The site on this DUF5615 domain-containing protein posed a problem of mixed chemistry. Its C-terminal strand alternated polar and hydrophobic side chains (Q106, I107, E108, F109), while a nearby helix placed L63 and A67 among D60, R64 and H66. A binder would have to cover the nonpolar surface without stranding the polar groups beside it.

Target sequence: MRQKIRFCADEHVAKAVVRGLRQRGVDVLTVLEAGMLGAPDEEHVRRARNEGRVIFTQDDDFLRLHAAGVDHRGIVYAPQQTPVSDIIRGLMLIHQVLDAEEMYGQIEFL

Starting nanobody: QVQLQESGGGLVQAGGSLRLSCAASGSVSSFRLVGWYRQAPGKQREFVAISNSKRSHDAGSVKGRFTISRDNAKNTVYLQMNSLEPEDTAVYYCNVQYRRRSYWGQGTQVTVSA

The predicted pose of the binder on its target:
């Protein structure tokens, strides 16, 4: 069965992005809500993987983890200066076009 | 199936420049993400630069010195490396994502001497 993408946002993602996605019916969990504030990035990736969530981040350390071979259910990366509206639009497009299985192990760059 | 072949590596003195090329068997315009990665002896492979159709991002360790680009007509991805330092010594790998699969080249050695 194909499943909709569910996101996990790291602690640096603007609250407006999280609100905008939730207002549009997208399941987003924050690091704070997961009780993972202060945890190493590797642990965040592991938890997101175990919960079947695609990571959205503006921290390129997650690209380093991908390059090092750390397993994940998908990472969407946007540079720090990316406007909130462009992030929301990009994540909504990914959510509309791809399912969770299609994001496994993949990087999307907004 | 995409096949990738890197070239352009070699020995260069510190402060010098090299341009790496990655020739692809498929259409480069169809690749959603292209990237360069590197692995130094005894270290994990690390991210160097990625690009989609609109923009690029490079790692902090190479910020401002390396530029990823692509030429769709030649089906080739490039990495322009300037102001090279001995710490840039590594095998450099091209990577593309196409149709939900990831493809790697065999790598090209870059050696930067003091």
């Amino acid at each position: 069965m194909r499943q909709k993408i569910r996101f996990c946002a790291d602690e640096h993602v603007a609250k407006a992005v999280v609100r905008g996605l939730r207002q549009r019916g997208v399941d987003v969990l924050t690091v704070l809500e997961a009780g993972m504030l202060g945890a190493p990035d590797e642990e965040h990736v592991r938890r997101a993987r175990n919960e079947g969530r695609v990571i959205f981040t503006q921290d390129d350390d997650f690209l380093r983890l991908h390059a090092a071979g750390v397993d994940h259910r998908g990472i969407v990366y946007a540079p720090q200066q990316t406007p909130v509206s462009d992030i929301i639009r990009g994540l909504m497009l990914i959510h509309q076009v791809l399912d969770a299985e299609e994001m496994y192990g993949q990087i999307e760059f907004l | 199936q995409v096949q990738l072949q890197e070239s352009g590596g070699g020995l260069v003195q510190a402060g010098g420049s090299l341009r790496l090329s990655c020739a692809a068997s498929g259409s480069v315009s169809s690749f959603r993400l292209v990237g360069w990665y590197r692995q130094a002896p005894g270290k994990q492979r690390e991210f160097v630069a990625i690009s989609n159709s609109k923009r690029s991002h490079d790692a902090g360790s190479v910020k401002g010195r390396f530029t990823i680009s692509r030429d769709n007509a030649k089906n080739t991805v490039y990495l322009q490396m300037n102001s090279l330092e001995p710490e840039d010594t590594a095998v450099y790998y091209c990577n593309v994502q196409y149709r939900r699969r990831s493809y790697w080249g065999q790598g090209t050695q870059v050696t930067v001497s003091a």

All structures were computed, and every binding effect reported here is a prediction from those models, not a measurement. Residues are numbered sequentially along each chain, not by an antibody scheme. Every substitution was made in the nanobody, on the best design so far, termed the current lead.

## Variant 1

The first variant combined L33→V in CDR1, R55→N in CDR2 and R101→G in CDR3. L33 had packed against the target's I107 and F109, R55 had contacted its P79 and F109 and hydrogen-bonded to its L110 backbone, and R101 had grazed its Q106. In the model, the variant seemed to bind more strongly than the starting design, and it became the current lead.

V33 lay against target I107 and E108, N55 kept only the F109 contact, and the G101 backbone bonded to target Q106, which lost its bond to binder Q97. Glycine's flexibility may have helped CDR3 meet the strand, although no substitution was isolated.

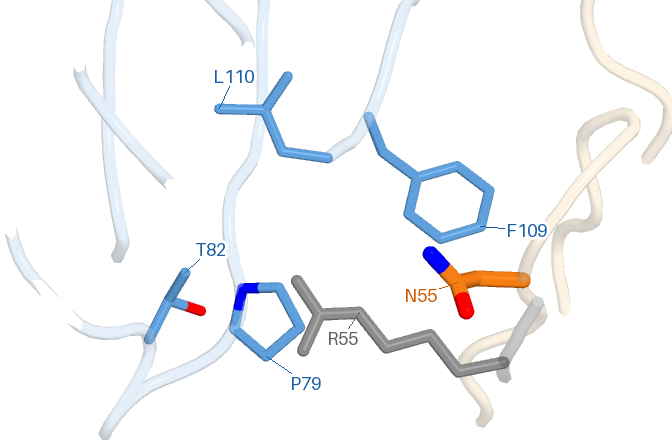
R55→N beside target P79, F109 and L110, with the old side chain gray, the new one orange and target residues blue. Only one of the repeated predictions is pictured each time, with dashes for its possible hydrogen bonds; some don't hold up in repeat predictions, and the text doesn't count them.

## Variant 2

V33→F, S51→K and R100→K came next. V33 had rested on target I107 and E108, S51 in CDR2 had brushed target F109, and R100 had formed a salt bridge with target E101. The prediction flagged a large loss of affinity, and the lead was retained.

No reliable bound arrangement emerged. Lysine preserved the charge at 100, so added bulk at 33 or 51 was the more plausible difficulty.

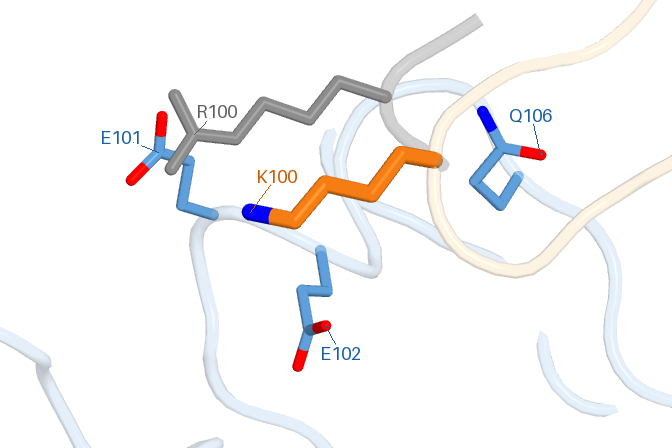
R100→K with target E101, E102 and Q106.

## Variant 3

This variant carried S51→N, N55→E and, in CDR3, N95→M. N55 had packed on target F109, while S51 and N95 had only skimmed the target's F109 and H66, respectively. Set against the current lead, its predicted binding was far inferior.

The complex could not be modelled with confidence. A glutamate near the target's C-terminal carboxylate might have been repelled, but the other two substitutions could equally have contributed.

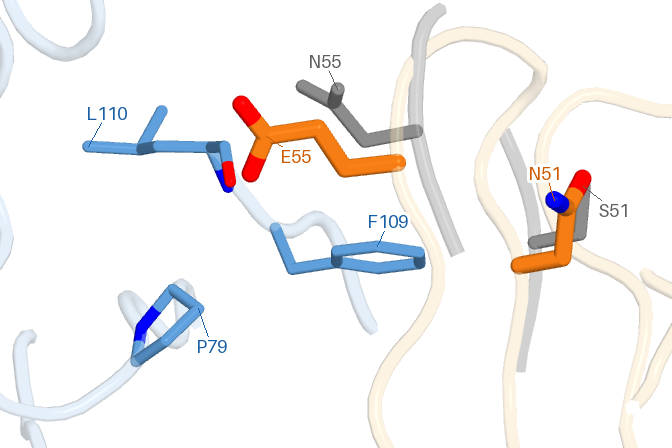
N55→E and S51→N near target P79, F109 and L110.

## Variant 4

S102→D was made alone, at a CDR3 serine that had lain loosely against target H66, G105 and Q106. The computed result was a gain in binding, and the variant became the current lead.

D102 hydrogen-bonded to target H66. A carboxylate is a good acceptor for a histidine NH, so this bond was the likely source of the gain. Nearby, the backbone bond to target Q106 passed from binder G101 to R100.

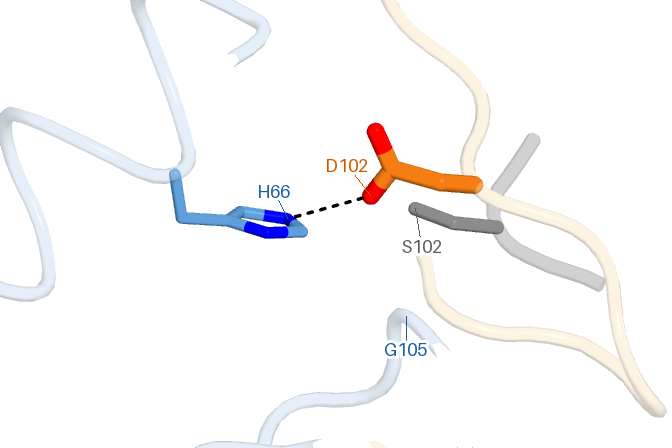
S102→D with target H66 and G105.

## Variant 5

S51→N was paired with N52→V in CDR2. S51 had been marginal to target F109, whereas N52 had both packed on that residue and hydrogen-bonded to its backbone. The pair probably left the binder far more weakly bound, according to the prediction.

The model found no convincing placement. Valine cannot make a side-chain hydrogen bond, which suggested one cause, but S51→N had also been present in variant 3.

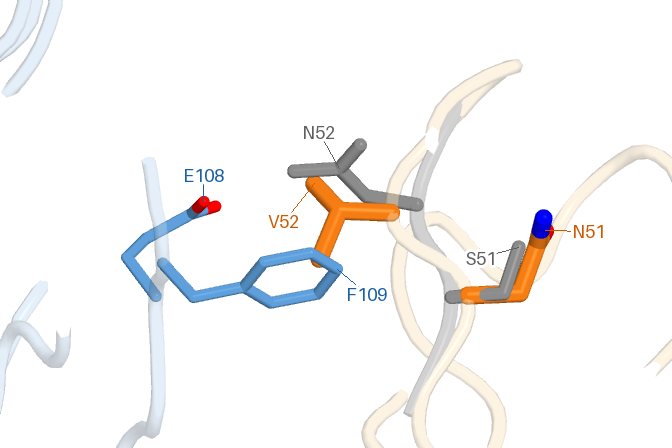
N52→V and S51→N overlaid on the earlier design's pose, with target E108 and F109.

## Variant 6

S51→G was combined with Y98→E in CDR3. The serine had just reached target F109, and the tyrosine had made no persistent contact. This variant appeared, by computation, to bind more strongly than the current lead, which it replaced.

G51 and E98 met the target's F109 and Q106 only lightly, so direct contacts did not explain the gain. Framework residues Y37, R45 and F47 acquired contacts with the target's helix, while binder R32 and Q44 lost some, suggesting a small shift in seating.

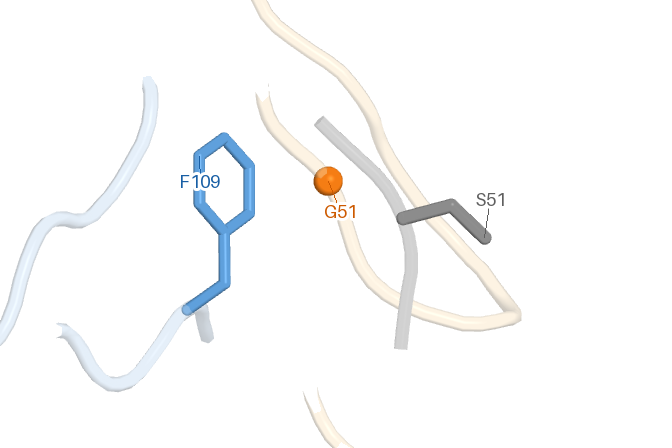
S51→G beside target F109.

## Variant 7

S30→G in CDR1 accompanied two reversions, G51→S and N55→R. S30 had lacked a stable contact, G51 had grazed target F109, and N55 by then packed on F109 and bonded to the target's L110 backbone. The model signalled a gain in affinity, and all three were carried forward.

S51 and R55 made the same contacts as their predecessors, and G30 made none. Binder V33 gained target F109, and the framework contacts shifted again, with Y37 reaching target L63 and Q44 bonding to target R64. The cause remained unclear, but neither G51 nor N55 was evidently required.

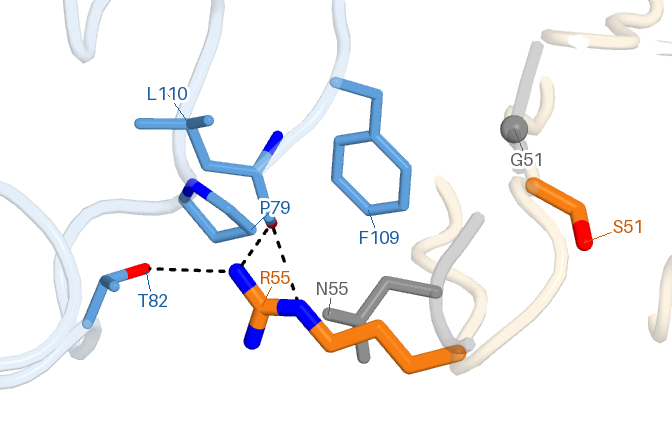
N55→R and G51→S with target P79, F109 and L110.

## Variant 8

The substitutions here were S56→D in CDR2 and Q97→V and E98→H in CDR3. Q97 had packed on target I107 and bonded to its backbone, while S56 and E98 had brushed the target's F109 and Q106, respectively. Compared with the current lead, modelled binding was much poorer.

No dependable complex was obtained. Removal of the Q97 amide, which had paired with the strand backbone, was a plausible but unisolated cause.

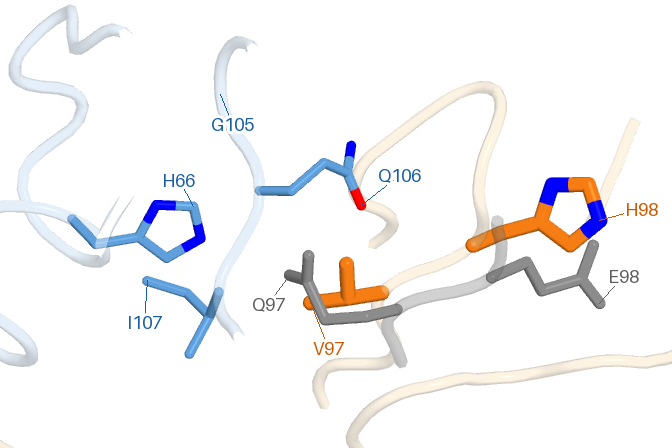
Q97→V and E98→H overlaid on the earlier design's pose, with target Q106 and I107.

## Variant 9

R55→I, E98→L and D102→L made three charged positions aliphatic. R55 had engaged target F109 and the L110 backbone, E98 had skimmed target Q106, and D102 had bonded to target H66. The predicted verdict was a large loss of binding.

The binder's position was left uncertain. The new side chains could replace neither hydrogen bond, and their added hydrophobicity apparently did not compensate.

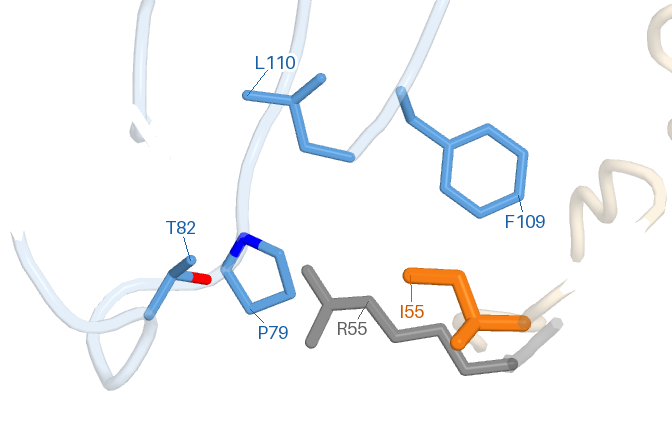
R55→I near target P79, F109 and L110.

## Variant 10

I50→Y in CDR2 was tested with G101→D. I50 had packed on target F109, and G101 had lain at the edge of target Q106. Binding probably became much weaker, the model indicated.

Y50 contacted target Y77 and F109 and bonded to the L110 backbone, while D101 found no lasting partner. However, binder N52, R55 and H57 all lost their packing on F109. The larger ring may have gained its contacts at its neighbours' expense, although losing the glycine could also have mattered.

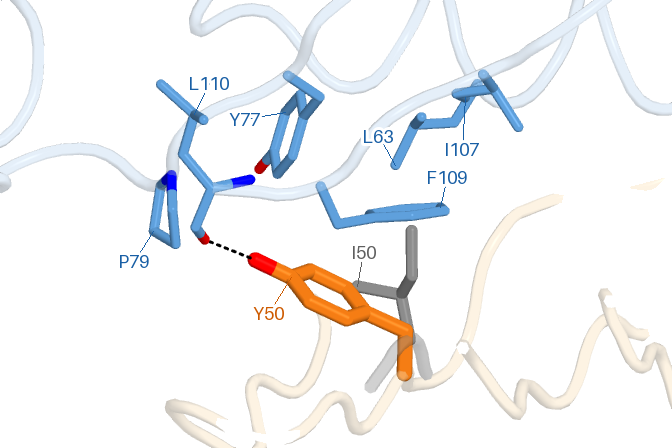
I50→Y among target Y77, F109 and L110.

## Variant 11

N52→S and R99→S shortened two polar side chains. N52 had held target F109 through packing and a backbone hydrogen bond, and R99 in CDR3 had formed a salt bridge with target E102. The variant seemed in the prediction to bind far less strongly than the current lead.

S52 and S99 made only glancing contact with the target's F109 and Q106, respectively. Serine presumably lacked the reach needed at 52 and the charge needed at 99, but the two effects could not be separated.

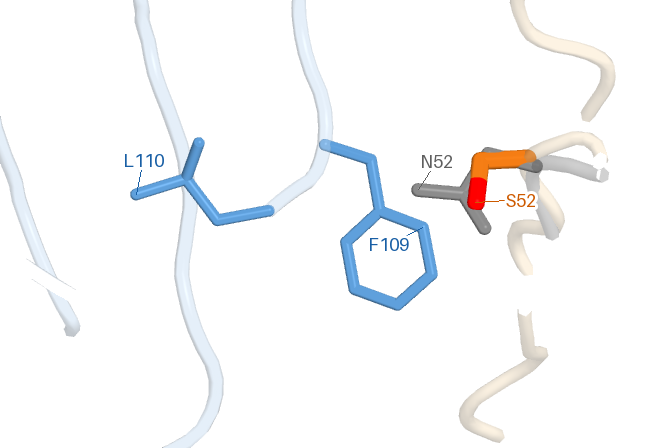
N52→S with target F109 and L110.

## Variant 12

R55→L and H57→I in CDR2 were joined by D102→L. R55 had contacted target F109 and L110, H57 had bonded to target Y77 and packed on Y77, P79 and F109, and D102 had bonded to target H66. A large drop in affinity was flagged by the model.

I57 still packed on target Y77 and F109, but L55 and L102 scarcely met the target. All three side-chain hydrogen bonds were gone, suggesting that nonpolar contact alone was insufficient here.

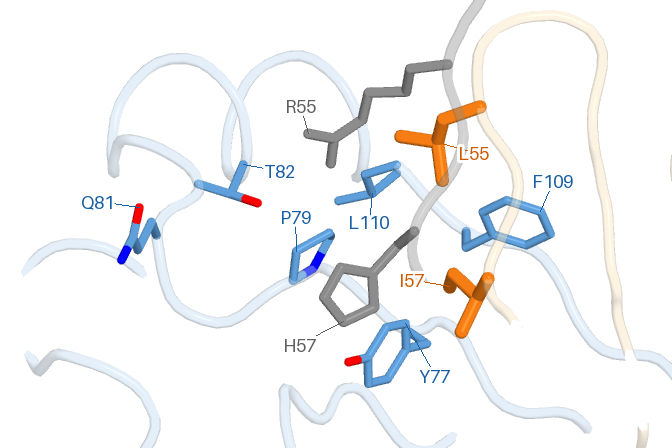
H57→I and R55→L with target Y77, P79, F109 and L110.

## Variant 13

This variant contained S51→M and Q97→I. S51 had only neighboured target F109, while Q97 had provided packing and a backbone hydrogen bond at target I107. Against the current lead, its computed binding was markedly inferior.

M51 added no substantial contact, and I97 kept the packing but lost the bond. As in variant 8, the strand may have needed a polar partner at 97, although bulk at 51 remained another explanation.

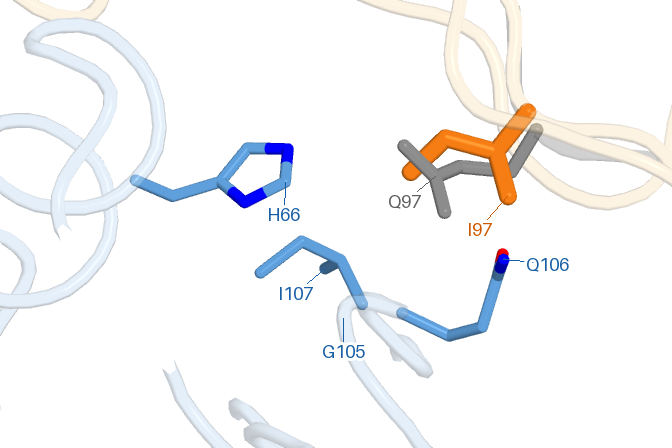
Q97→I with target H66, Q106 and I107.

## Variant 14

V33→L, I50→R and R99→L were introduced together. V33 had packed on target E108 and F109, I50 on F109, and R99 had been paired with target E102. The binding prediction was a steep loss.

No well-defined complex resulted. The variant put a long, charged side chain at a hydrophobic contact and removed a salt bridge, either of which could have been costly.

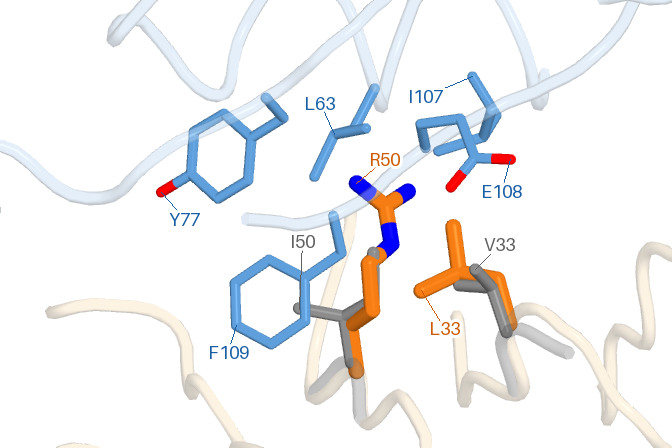
I50→R and V33→L overlaid on the earlier design's pose, with target I107, E108 and F109.

## Variant 15

S51→F and N52→E were combined with R100→T. N52 had packed on target F109 and bonded to its backbone, while S51 and R100 had by then only slight contact with the target's F109 and Q106, respectively. The model suggested that the binder probably held the target much less tightly.

Its placement was unresolved. Glutamate lacks the hydrogen-bond donor of asparagine, and phenylalanine at 51 may have distorted the loop.

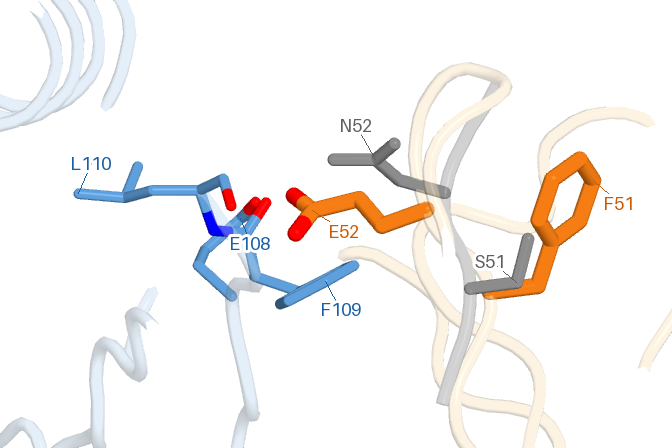
N52→E and S51→F overlaid on the earlier design's pose, with target E108, F109 and L110.

## Variant 16

S51→L, N52→L and Q97→Y were examined next. S51 had grazed target F109, and N52 and Q97 had bonded to the backbone of target F109 and I107, respectively. Predicted binding appeared far weaker than that of the current lead.

The model settled on no credible arrangement. Both amides that had engaged the strand backbone were replaced at once, which was a likely contributor.

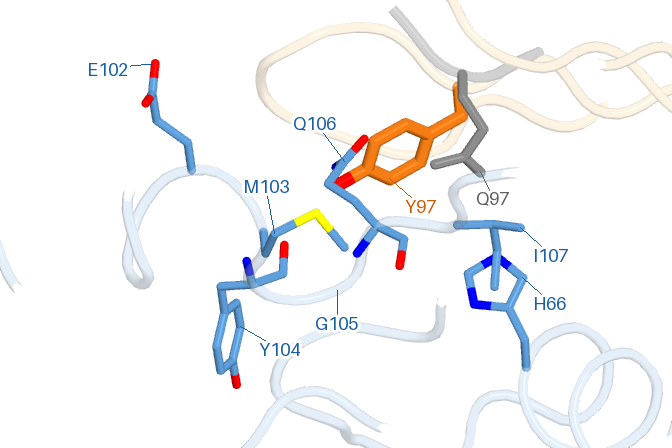
Q97→Y overlaid on the earlier design's pose, with target H66, Q106 and I107.

## Variant 17

G30→E, V33→L and V34→T all lay in CDR1. Only V33 had made steady contact, with target E108 and F109. The computation pointed to a large loss of affinity.

L33 packed on target I107 and F109, as it had in the starting design, while E30 and T34 stayed clear of the interface. The contacts did not explain the loss, which may have arisen from altered loop shape.

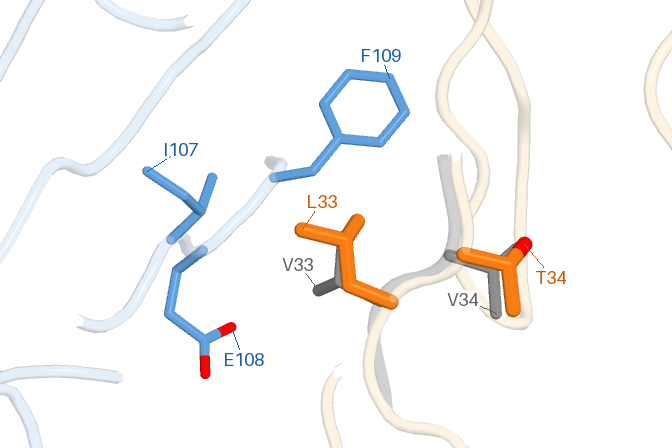
V33→L and V34→T beside target I107, E108 and F109.

## The resulting design and the target's requirements

Variant 7 was the best design overall. It differed from the start by S30→G, L33→V, Y98→E, R101→G and S102→D, had a confidently modelled interface, and was predicted to bind far better.

Final sequence: QVQLQESGGGLVQAGGSLRLSCAASGSVSGFRVVGWYRQAPGKQREFVAISNSKRSHDAGSVKGRFTISRDNAKNTVYLQMNSLEPEDTAVYYCNVQERRGDYWGQGTQVTVSA

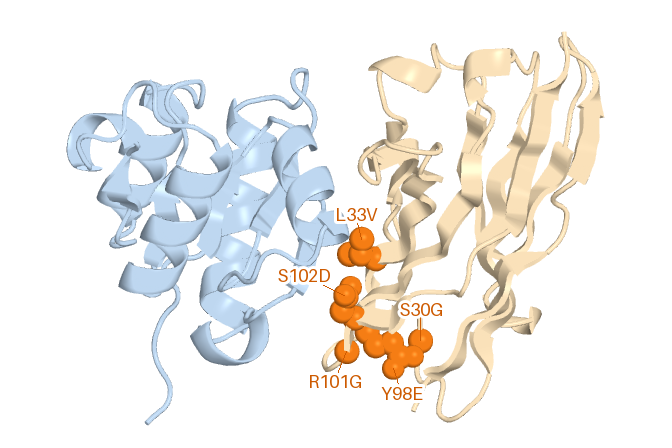
The whole final complex, with the target pale blue, the binder pale orange and side chains that differ from the start as orange spheres.

The predictions favored a binder that surrounded target F109 with V33, I50, N52, R55 and H57 while satisfying the polar groups nearby. This meant compact aliphatic side chains at binder positions 33 and 50, amides at 52 and 97 for the strand backbone, histidine at 57 for target Y77, and arginine or asparagine at 55 for the L110 backbone. Binder R32 and R99 complemented target E108 and E102, and framework Y37, Q44, R45, F47 and W104 covered the helix. Aspartate at binder position 102, facing target H66, had the clearest support, as the only substitution tested alone.

The remaining preferences were inferred from combined substitutions. The predictions favored keeping binder position 51 as small as serine or glycine, avoiding aromatic or charged bulk at 33 and 50, and preserving the charge at 99. Most consistently, they disfavored exchanging the hydrogen-bonding side chains at 52, 55, 57, 97 and 102 for hydrophobic ones.